This site on a Pseudomonas peptidase C39 family protein poses a problem of mixed chemistry. Its loops expose backbone groups that need hydrogen bond partners once water is displaced, alongside greasy side chains and charged arginines. A binder has to accommodate all of them on one surface.

The target sequence: MPVILASLLWLSACSGPALSPSVQALPESVELSGVPFFQQRAYQSAPATLASLLTAQGEVITPGLLEKPLHLPEDEKGLPERIVEVANRHGLVGYPLQPNLDALLVQVAAGNPVLVHLDEGWLGSPRFALLIGYDRMKRHVILRAGAERRVQMTFSDFLGDWREGGHWAVLLQSPVNVPANVDRARWLQGADALDRAGQANAAAVARRQVGG

The starting design, a helical minibinder of 67 residues: DLEEIVDDFFNRGDDLDDAEEVAGEFIELVARLLESGNPDAQRLKQLWKQLLRQMQRQSAARALASQ

A model of the two together, with the target as the first chain:
């Protein structure tokens, strides 16, 4: 009787959430650096996060310069899609991520900041943030968000806010910087979007990375 | 004095944590000077690329040291 109960408790501990092989091979903790930060006291989160990604590619651009292309503050509807469209016009490939934490952590461990859409509840405003780190032992993520360069959230709180934000996550990055574990078809869809945005050279570069 | 401003940002950027805090401020300065038609605008863009490469090299070295 006691041995069976102890075995069941041990099996419950051993049967906790399974990590994918990709995550099990990752560093325990990662925190990316060299990602510029624009405090959102002066800027809305969408233009601030997009400006961080664009300036990390060497472009000189501010969140204020991105408000008009993003149709802000007048039109917040469809903002996640519009961020990708503006990024494409600037030559960045859009690569949507699967709606699970493992898909995000793999990219962060590869050196790729992840743009996420969070909602802190039904009365809160949606917020865009950059996922730049994680700690698997402490079970938290590290974000560029709000007025702080470095925000820690538990996995549980992050997953809740991310779910309320629609499980939306995307890479917006240089056409030479292929995502970890790249889905070739999805990357090529991002290259097609570059073509439609008038970025034919960037599209050709992106295709060359995966279709040799 | 534009060169003094750039030197101040570049020296603060030598510390990786400081560099991330000042990068946005530096970009806002450069964008403002571009808007005003400052003749040094292209040089400032090149200095941003230099600062960015320094930040990214320090970030890579810090990541390797933590493994």
């Amino acid at each position: 009787m006691p041995v069976i109960l102890a075995s069941l408790l041990w099996l419950s501990a051993c049967s906790g959430p399974a990590l994918s092989p990709s995550v099990q091979a990752l560093p325990e903790s990662v925190e990316l650096s060299g990602v510029p930060f624009f405090q959102q006291r002066a800027y809305q989160s969408a233009p601030a996060t997009l400006a961080s990604l664009l300036t990390a590619q060497g472009e000189v651009i501010t969140p204020g310069l991105l408000e008009k292309p993003l149709h802000l503050p007048e039109d917040e509807k469809g903002l996640p899609e519009r961020i990708v469209e503006v990024a494409n016009r600037h030559g960045l490939v859009g690569y949507p991520l699967q709606p699970n934490l493992d898909a995000l952590l793999v990219q962060v461990a590869a050196g790729n900041p992840v743009l996420v859409h969070l909602d802190e509840g039904w009365l809160g405003s949606p917020r865009f943030a950059l996922l730049i780190g994680y700690d698997r032992m402490k079970r938290h993520v590290i974000l560029r968000a709000g007025a702080e360069r470095r925000v820690q959230m538990t996995f549980s709180d992050f997953l809740g806010d991310w779910r309320e934000g629609g499980h939306w996550a995307v890479l917006l990055q240089s056409p030479v910087n292929v995502p970890a574990n790249v889905d070739r078809a999805r990357w090529l869809q991002g290259a097609d979007a570059l073509d439609r945005a008038g970025q034919a050279n960037a599209a050709a570069v992106a295709r060359r990375q995966v279709g040799g | 004095d534009l060169e003094e401003i750039v030197d101040d940002f570049f020296n603060r950027g030598d510390d990786l944590d400081d560099a991330e805090e000042v990068a946005g401020e530096f970009i806002e300065l450069v964008a403002r000077l571009l808007e005003s038609g400052n003749p040094d605008a292209q040089r400032l863009k090149q200095l941003w690329k230099q600062l960015l490469r320094q930040m990214q090299r320090q970030s890579a070295a810090r990541a390797l040291a933590s493994q």

Every structure and outcome here is a computer prediction, not a measurement. At the start, the binder's helix 2 sets E20 against the target's R144 and R149, and I27 against its F38, T55 and V60. Helix 3 lies alongside, with W48 on the same patch. Each mutant is made from the best design so far, called the template, and compared with it.

## E20D

The binder's E20 rests on the target's S33 and G34, hydrogen bonds to the G34 backbone, and forms salt bridges with R144 and R149. The short version for E20D: better predicted binding, so it joins the template.

D20 gives up R149 but keeps the other contacts, packs against the target's V35, P36 and R144, and hydrogen bonds to the V35 backbone. Its own backbone now bonds to that of F37. The shorter acid probably lets the helix settle closer to this loop.

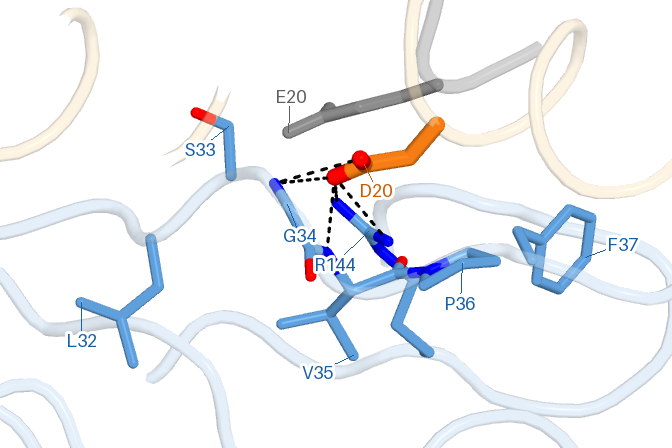
E20D beside target residues L32 to F37 and R144, with the old side chain gray, the new one orange and the target blue. Throughout, dashed lines are the polar contacts of just the one model drawn; the text counts only contacts that most of the models share.

## R32E

The binder's R32, on helix 2, has no lasting contact with the target. The predicted affinity with R32E roughly equals that of the template, which stays. E32 finds no partner either, which may be why reversing the charge matters so little.

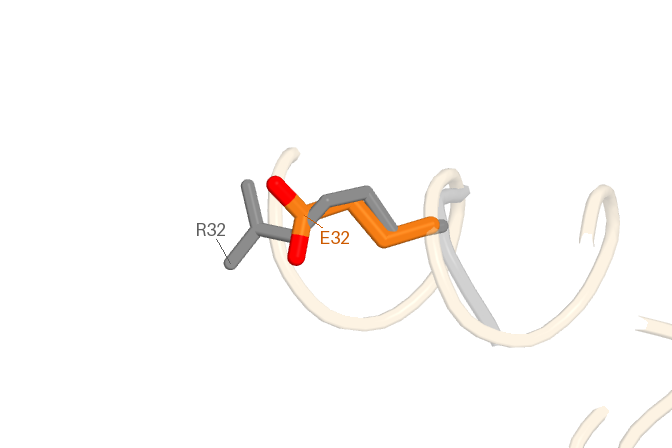
R32E, with no target residue near enough to draw.

## E28D, A31L and K45Y

On helix 2, E28 lies against the target's F38 and T62, and A31 grazes V60 and T62. On helix 3, K45 leans on the target's V60. Against the template, this mutant is predicted to lose heavily on binding and is dropped.

L31 reaches the target's V60 and L65, and Y45 bonds to its G58 backbone. However, D28 and I27 both lose the target's F38, and W48 loses its bond to T55. The bulkier residues or the shorter acid may disturb the central packing.

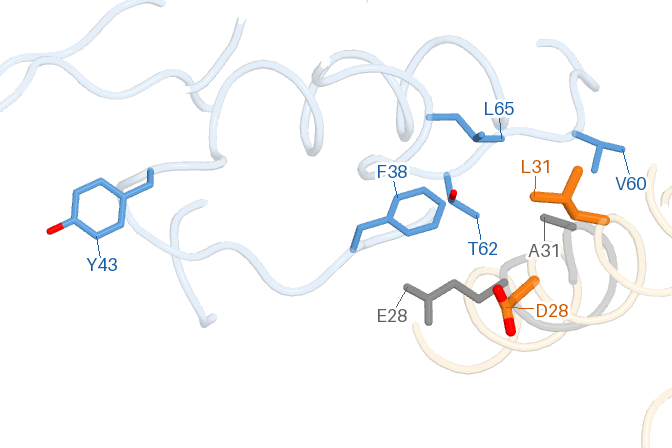
A31L and E28D near target residues F38, Y43, V60, T62 and L65.

## E21D and Q56K

E21, on helix 2, touches the target's F37 and hydrogen bonds to Q39, while Q56, on helix 3, bonds to the target's A56 backbone. With this pair, the binder is expected to bind about as well as before, so the template stays.

D21 trades the old contacts for a salt bridge with the target's R149. K56 keeps the backbone bond and adds packing against the target's G34. The gains and losses may cancel.

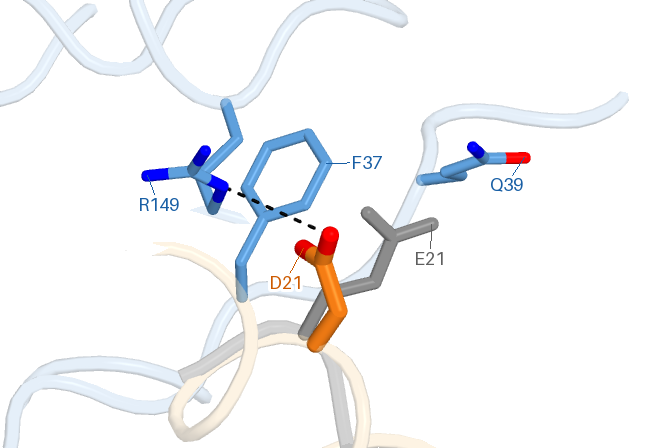
E21D with target residues F37, Q39 and R149.

## D20Q, E21W and Q67H

D20 holds the target's S33 to F37 loop and R144, E21 meets its F37 and Q39, and the binder's terminal Q67 has no regular partner. In short, predicted binding is far worse, and the mutant is discarded.

It cannot be placed reliably on the target, so its contacts are unknown. Removing neighboring acids near the target's arginines is a plausible cause, as is the bulk of tryptophan.

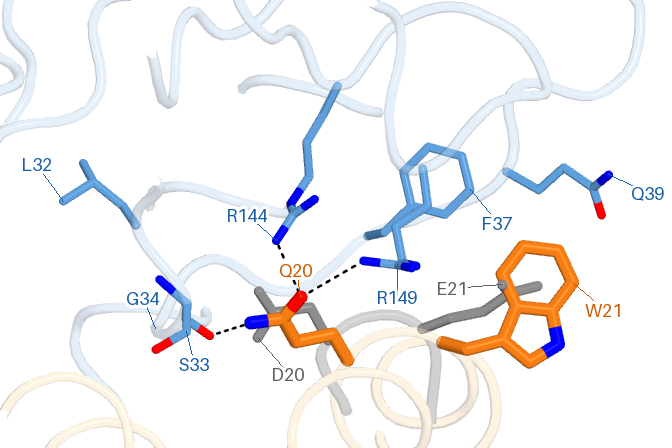
D20Q and E21W near target residues including F37, Q39, R144 and R149.

## I27V, L52F and R62P

I27 sits on the target's F38, T55 and V60. On helix 3, L52 contacts the target's A56, and R62 brushes its E31 and S33. The computed affinity of this mutant trails far behind the template's.

No dependable bound arrangement emerges. Valine could underfill the greasy patch, phenylalanine could crowd its neighbors, and proline could break helix 3, but their effects cannot be separated.

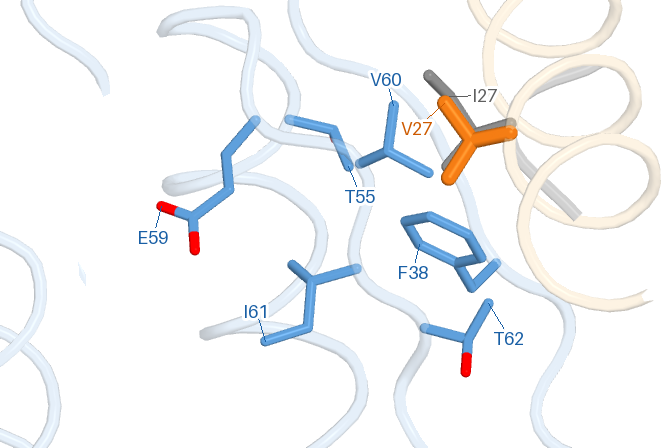
I27V with target residues F38, T55 and E59 to T62.

## D20P, I27M and L52Y

These replacements alter D20 at the target's loop and R144, I27 at its greasy patch, and L52 beside its A56. The mutant is predicted to lose to the template by a wide margin on binding.

Its position on the target is uncertain. Proline has neither a carboxylate nor a backbone NH, making D20P a reasonable suspect, though the other changes may contribute.

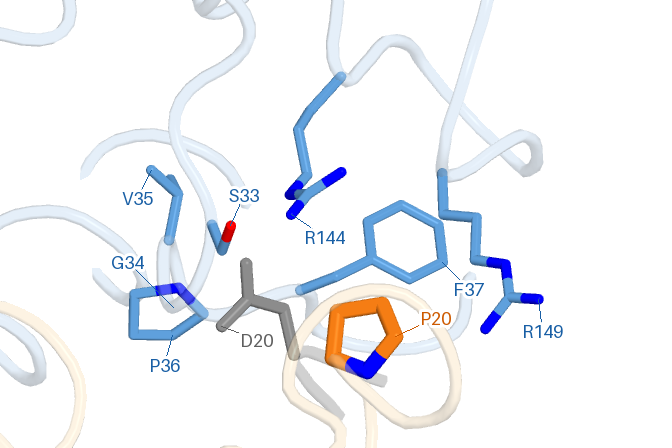
D20P beside target residues S33 to F37, R144 and R149.

## G24Y

G24, on helix 2, only skims the target's P36, F37 and F38. As for G24Y, the binder ends up with far worse predicted binding, and glycine stays.

No trustworthy placement is found, but here a single replacement is responsible. The helix probably passes too close to the loop to admit a ring. A residue with little contact does not necessarily have room to grow.

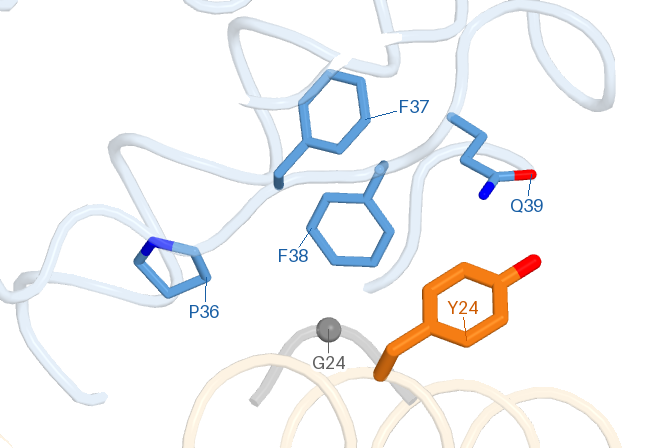
G24Y facing target residues P36 to Q39.

## D18Y, D20G and V30T

On helix 2, D18 pairs with the target's R149, D20 with its R144 and loop backbone, and the binder's V30 touches the target's V60. The short version: much weaker predicted binding, leaving the template unchanged.

The modelled complex is too uncertain to read. Losing the acids that face the arginines is a likely cost, and glycine may also loosen the helix.

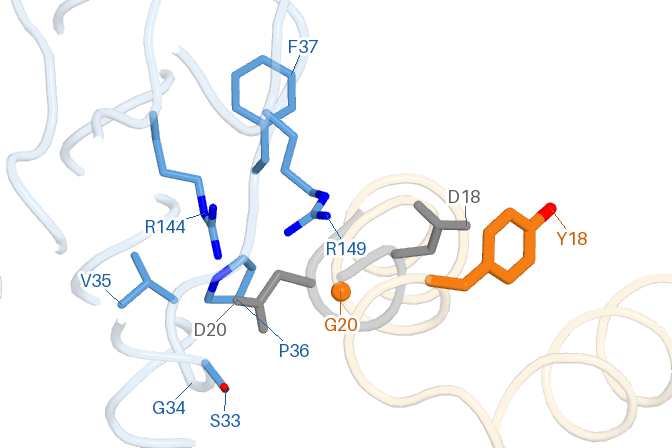
D20G and D18Y near target residues S33 to F37, R144 and R149.

## E21D, Q56K and A63L

E21 contacts the target's F37 and Q39, Q56 bonds to its A56 backbone, and A63, late in helix 3, has no stable contact. The predicted affinity of this mutant exceeds the template's, and all three replacements carry forward.

D21 again pairs with the target's R149, K56 keeps the backbone bond, and L63 reaches the target's V30, although W48 loses its bond to T55. Since E21D and Q56K alone made little difference, A63L appears decisive in this combination, probably because leucine extends hydrophobic packing to a strand that alanine cannot reach.

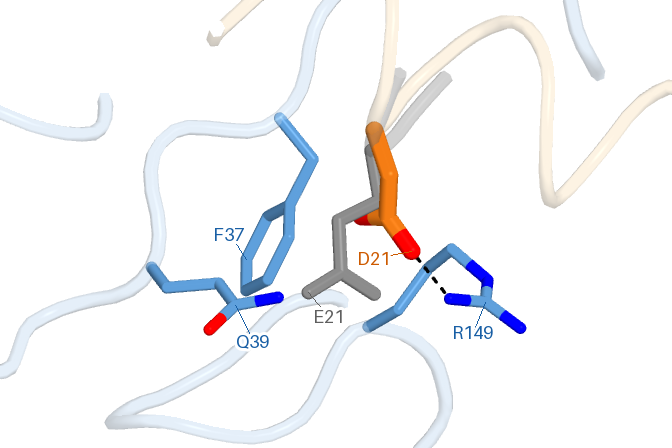
E21D beside target residues F37, Q39 and R149.

## L16P and S66Q

L16, in the loop before helix 2, grazes the target's S33. S66, at the end of helix 3, lightly meets the target's P27, S29 and V30. Against the template, this pair is expected to win on binding, and both are kept.

Q66 lies against the target's V30 and hydrogen bonds to its E31 backbone, while P16 makes no persistent contact. Elsewhere, W48 gains a bond to the target's G58 backbone and D18 loses its salt bridge. Glutamine's reach may secure the helix end, or proline may stiffen the binder's loop.

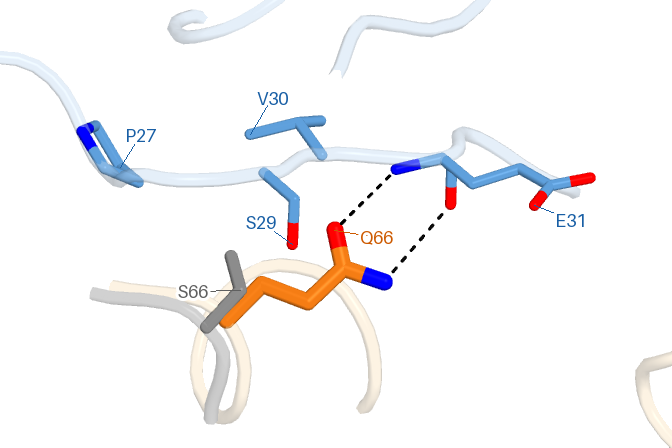
S66Q with target residues P27, S29, V30 and E31.

## Q67V

The binder's last residue, Q67, now brushes the target's P27 and A109. With Q67V, the binder ends up binding far worse in the prediction, so glutamine stays.

V67 retains only a faint touch on P27. Farther away, D20 loses packing against the target's S33 and G34, D21 loses a bond to its Q39, and the binder's D17 approaches the like-charged target E31. The local contacts do not explain so large an effect.

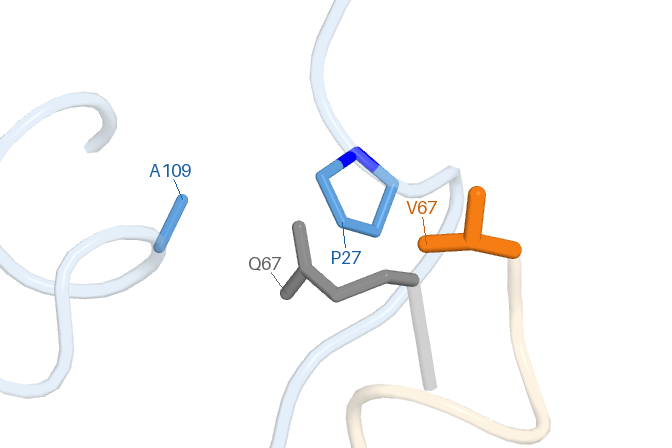
Q67V near target residues P27 and A109.

## W48F, M55V and R62A

Along helix 3, W48 covers the target's T55 and V60 and bonds to its G58 backbone, M55 covers its G34 and P36, and R62 bonds to its E31 backbone. In brief, expected binding is far worse, and none is kept.

F48 still packs against the target's T55 and G58 but lacks tryptophan's ring NH for hydrogen bonding. V55 hardly reaches the target, A62 loses contact, and Q66 lets go of the target's strand. Together, the smaller side chains seem to loosen the whole helix's grip.

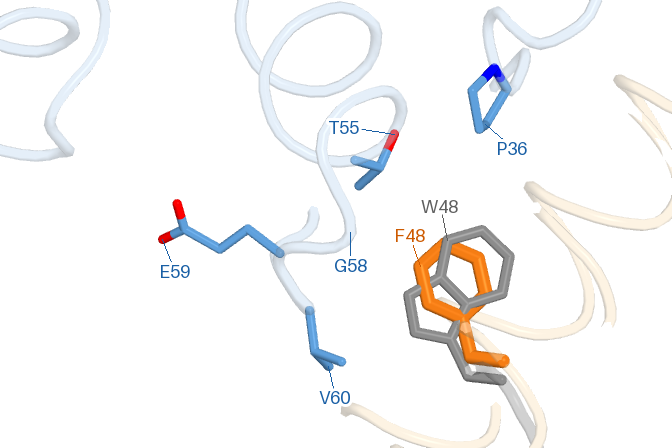
W48F among target residues P36, T55, G58, E59 and V60.

## D20E and W48K

D20 grips the target's loop backbone and R144, while W48 engages its T55, G58 and V60. The modelled affinity of this pair falls far below the template's.

No reliable complex is predicted. Glutamate was already the less favored acid at position 20, and lysine probably adds to the damage by putting a charge where a ring covered greasy surface.

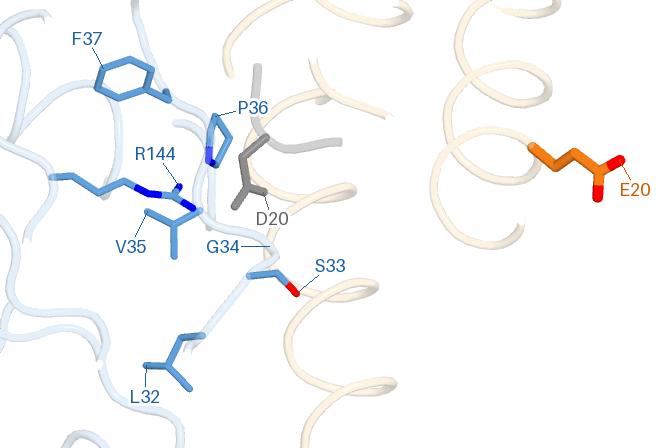
D20E, with the mutant laid onto the template's pose, beside target residues L32 to F37 and R144.

## L52I and R62F

L52 now only skims the target's T55 to G58, and R62 bonds to its E31 backbone. Against the template, this mutant is predicted to lose badly on binding and is set aside.

I52 gains packing against the target's G34, P36 and A56, but M55 loses P36 and F62 finds no partner. The missing arginine bond may matter, or the branched isoleucine may shift its neighbors.

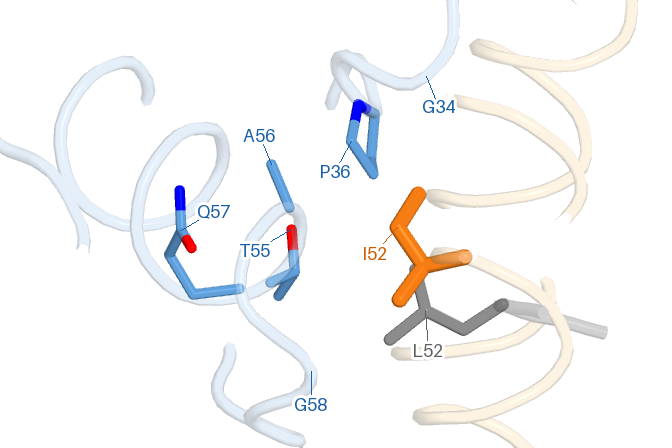
L52I with target residues G34, P36 and T55 to G58.

## A31V

The binder's A31 makes only slight contact with the target's T62. As for A31V, the binder is predicted to bind about as well as before, and alanine stays.

V31 nestles against the target's V60, T62 and L65, while the hydrogen bonds from D21 to the target's Q39 and from W48 to its G58 disappear. The added packing may simply offset those losses.

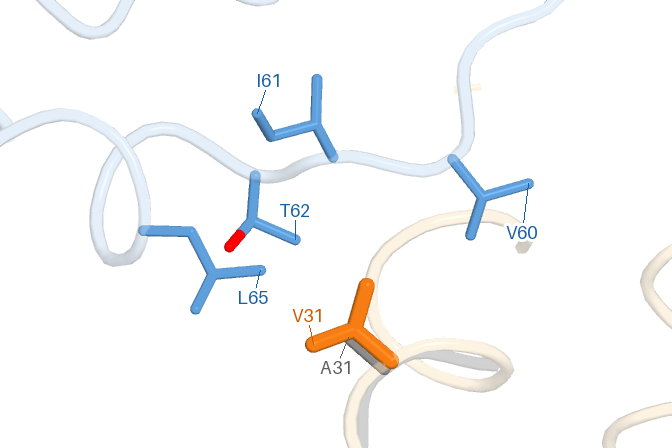
A31V beside target residues V60, I61, T62 and L65.

## What this target wants

The best design carries L16P, E20D, E21D, Q56K, A63L and S66Q. It has a confidently modelled interface and far better predicted binding than the start.

Its sequence: DLEEIVDDFFNRGDDPDDADDVAGEFIELVARLLESGNPDAQRLKQLWKQLLRQMKRQSAARLLAQQ

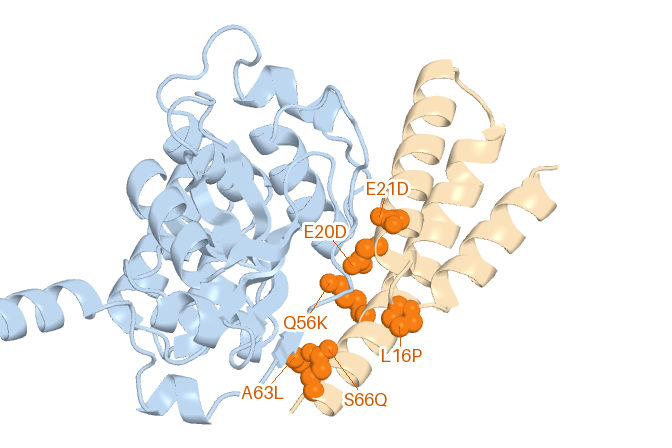
The final complex, with the target pale blue, the binder pale orange and side chains that differ from the start as orange spheres.

The predictions favor a short acid at binder position 20, pairing with the target's R144 and bonding to its loop backbone. Nearby, D21 meets the target's Q39 and R149, E28 bonds to its Q40 and Y43, and glycine at 24 appears to allow a close approach. The hydrophobic center has I27 and W48 on the target's T55 and V60, with M55 on its P36. Toward the end of helix 3, the favored design puts leucine at 63, long hydrogen bonding side chains at 62 and 66 for the target's E31 backbone, and glutamine at 67.

The clearest things to avoid are a bulky ring at 24 and valine at 67. Mutants that remove the acid at 20 or replace I27, W48 or R62 also have much worse predicted binding, though each carries other replacements too. Extra packing, as at 31 and 52, brings no predicted gain in mutants that also lose existing hydrogen bonds.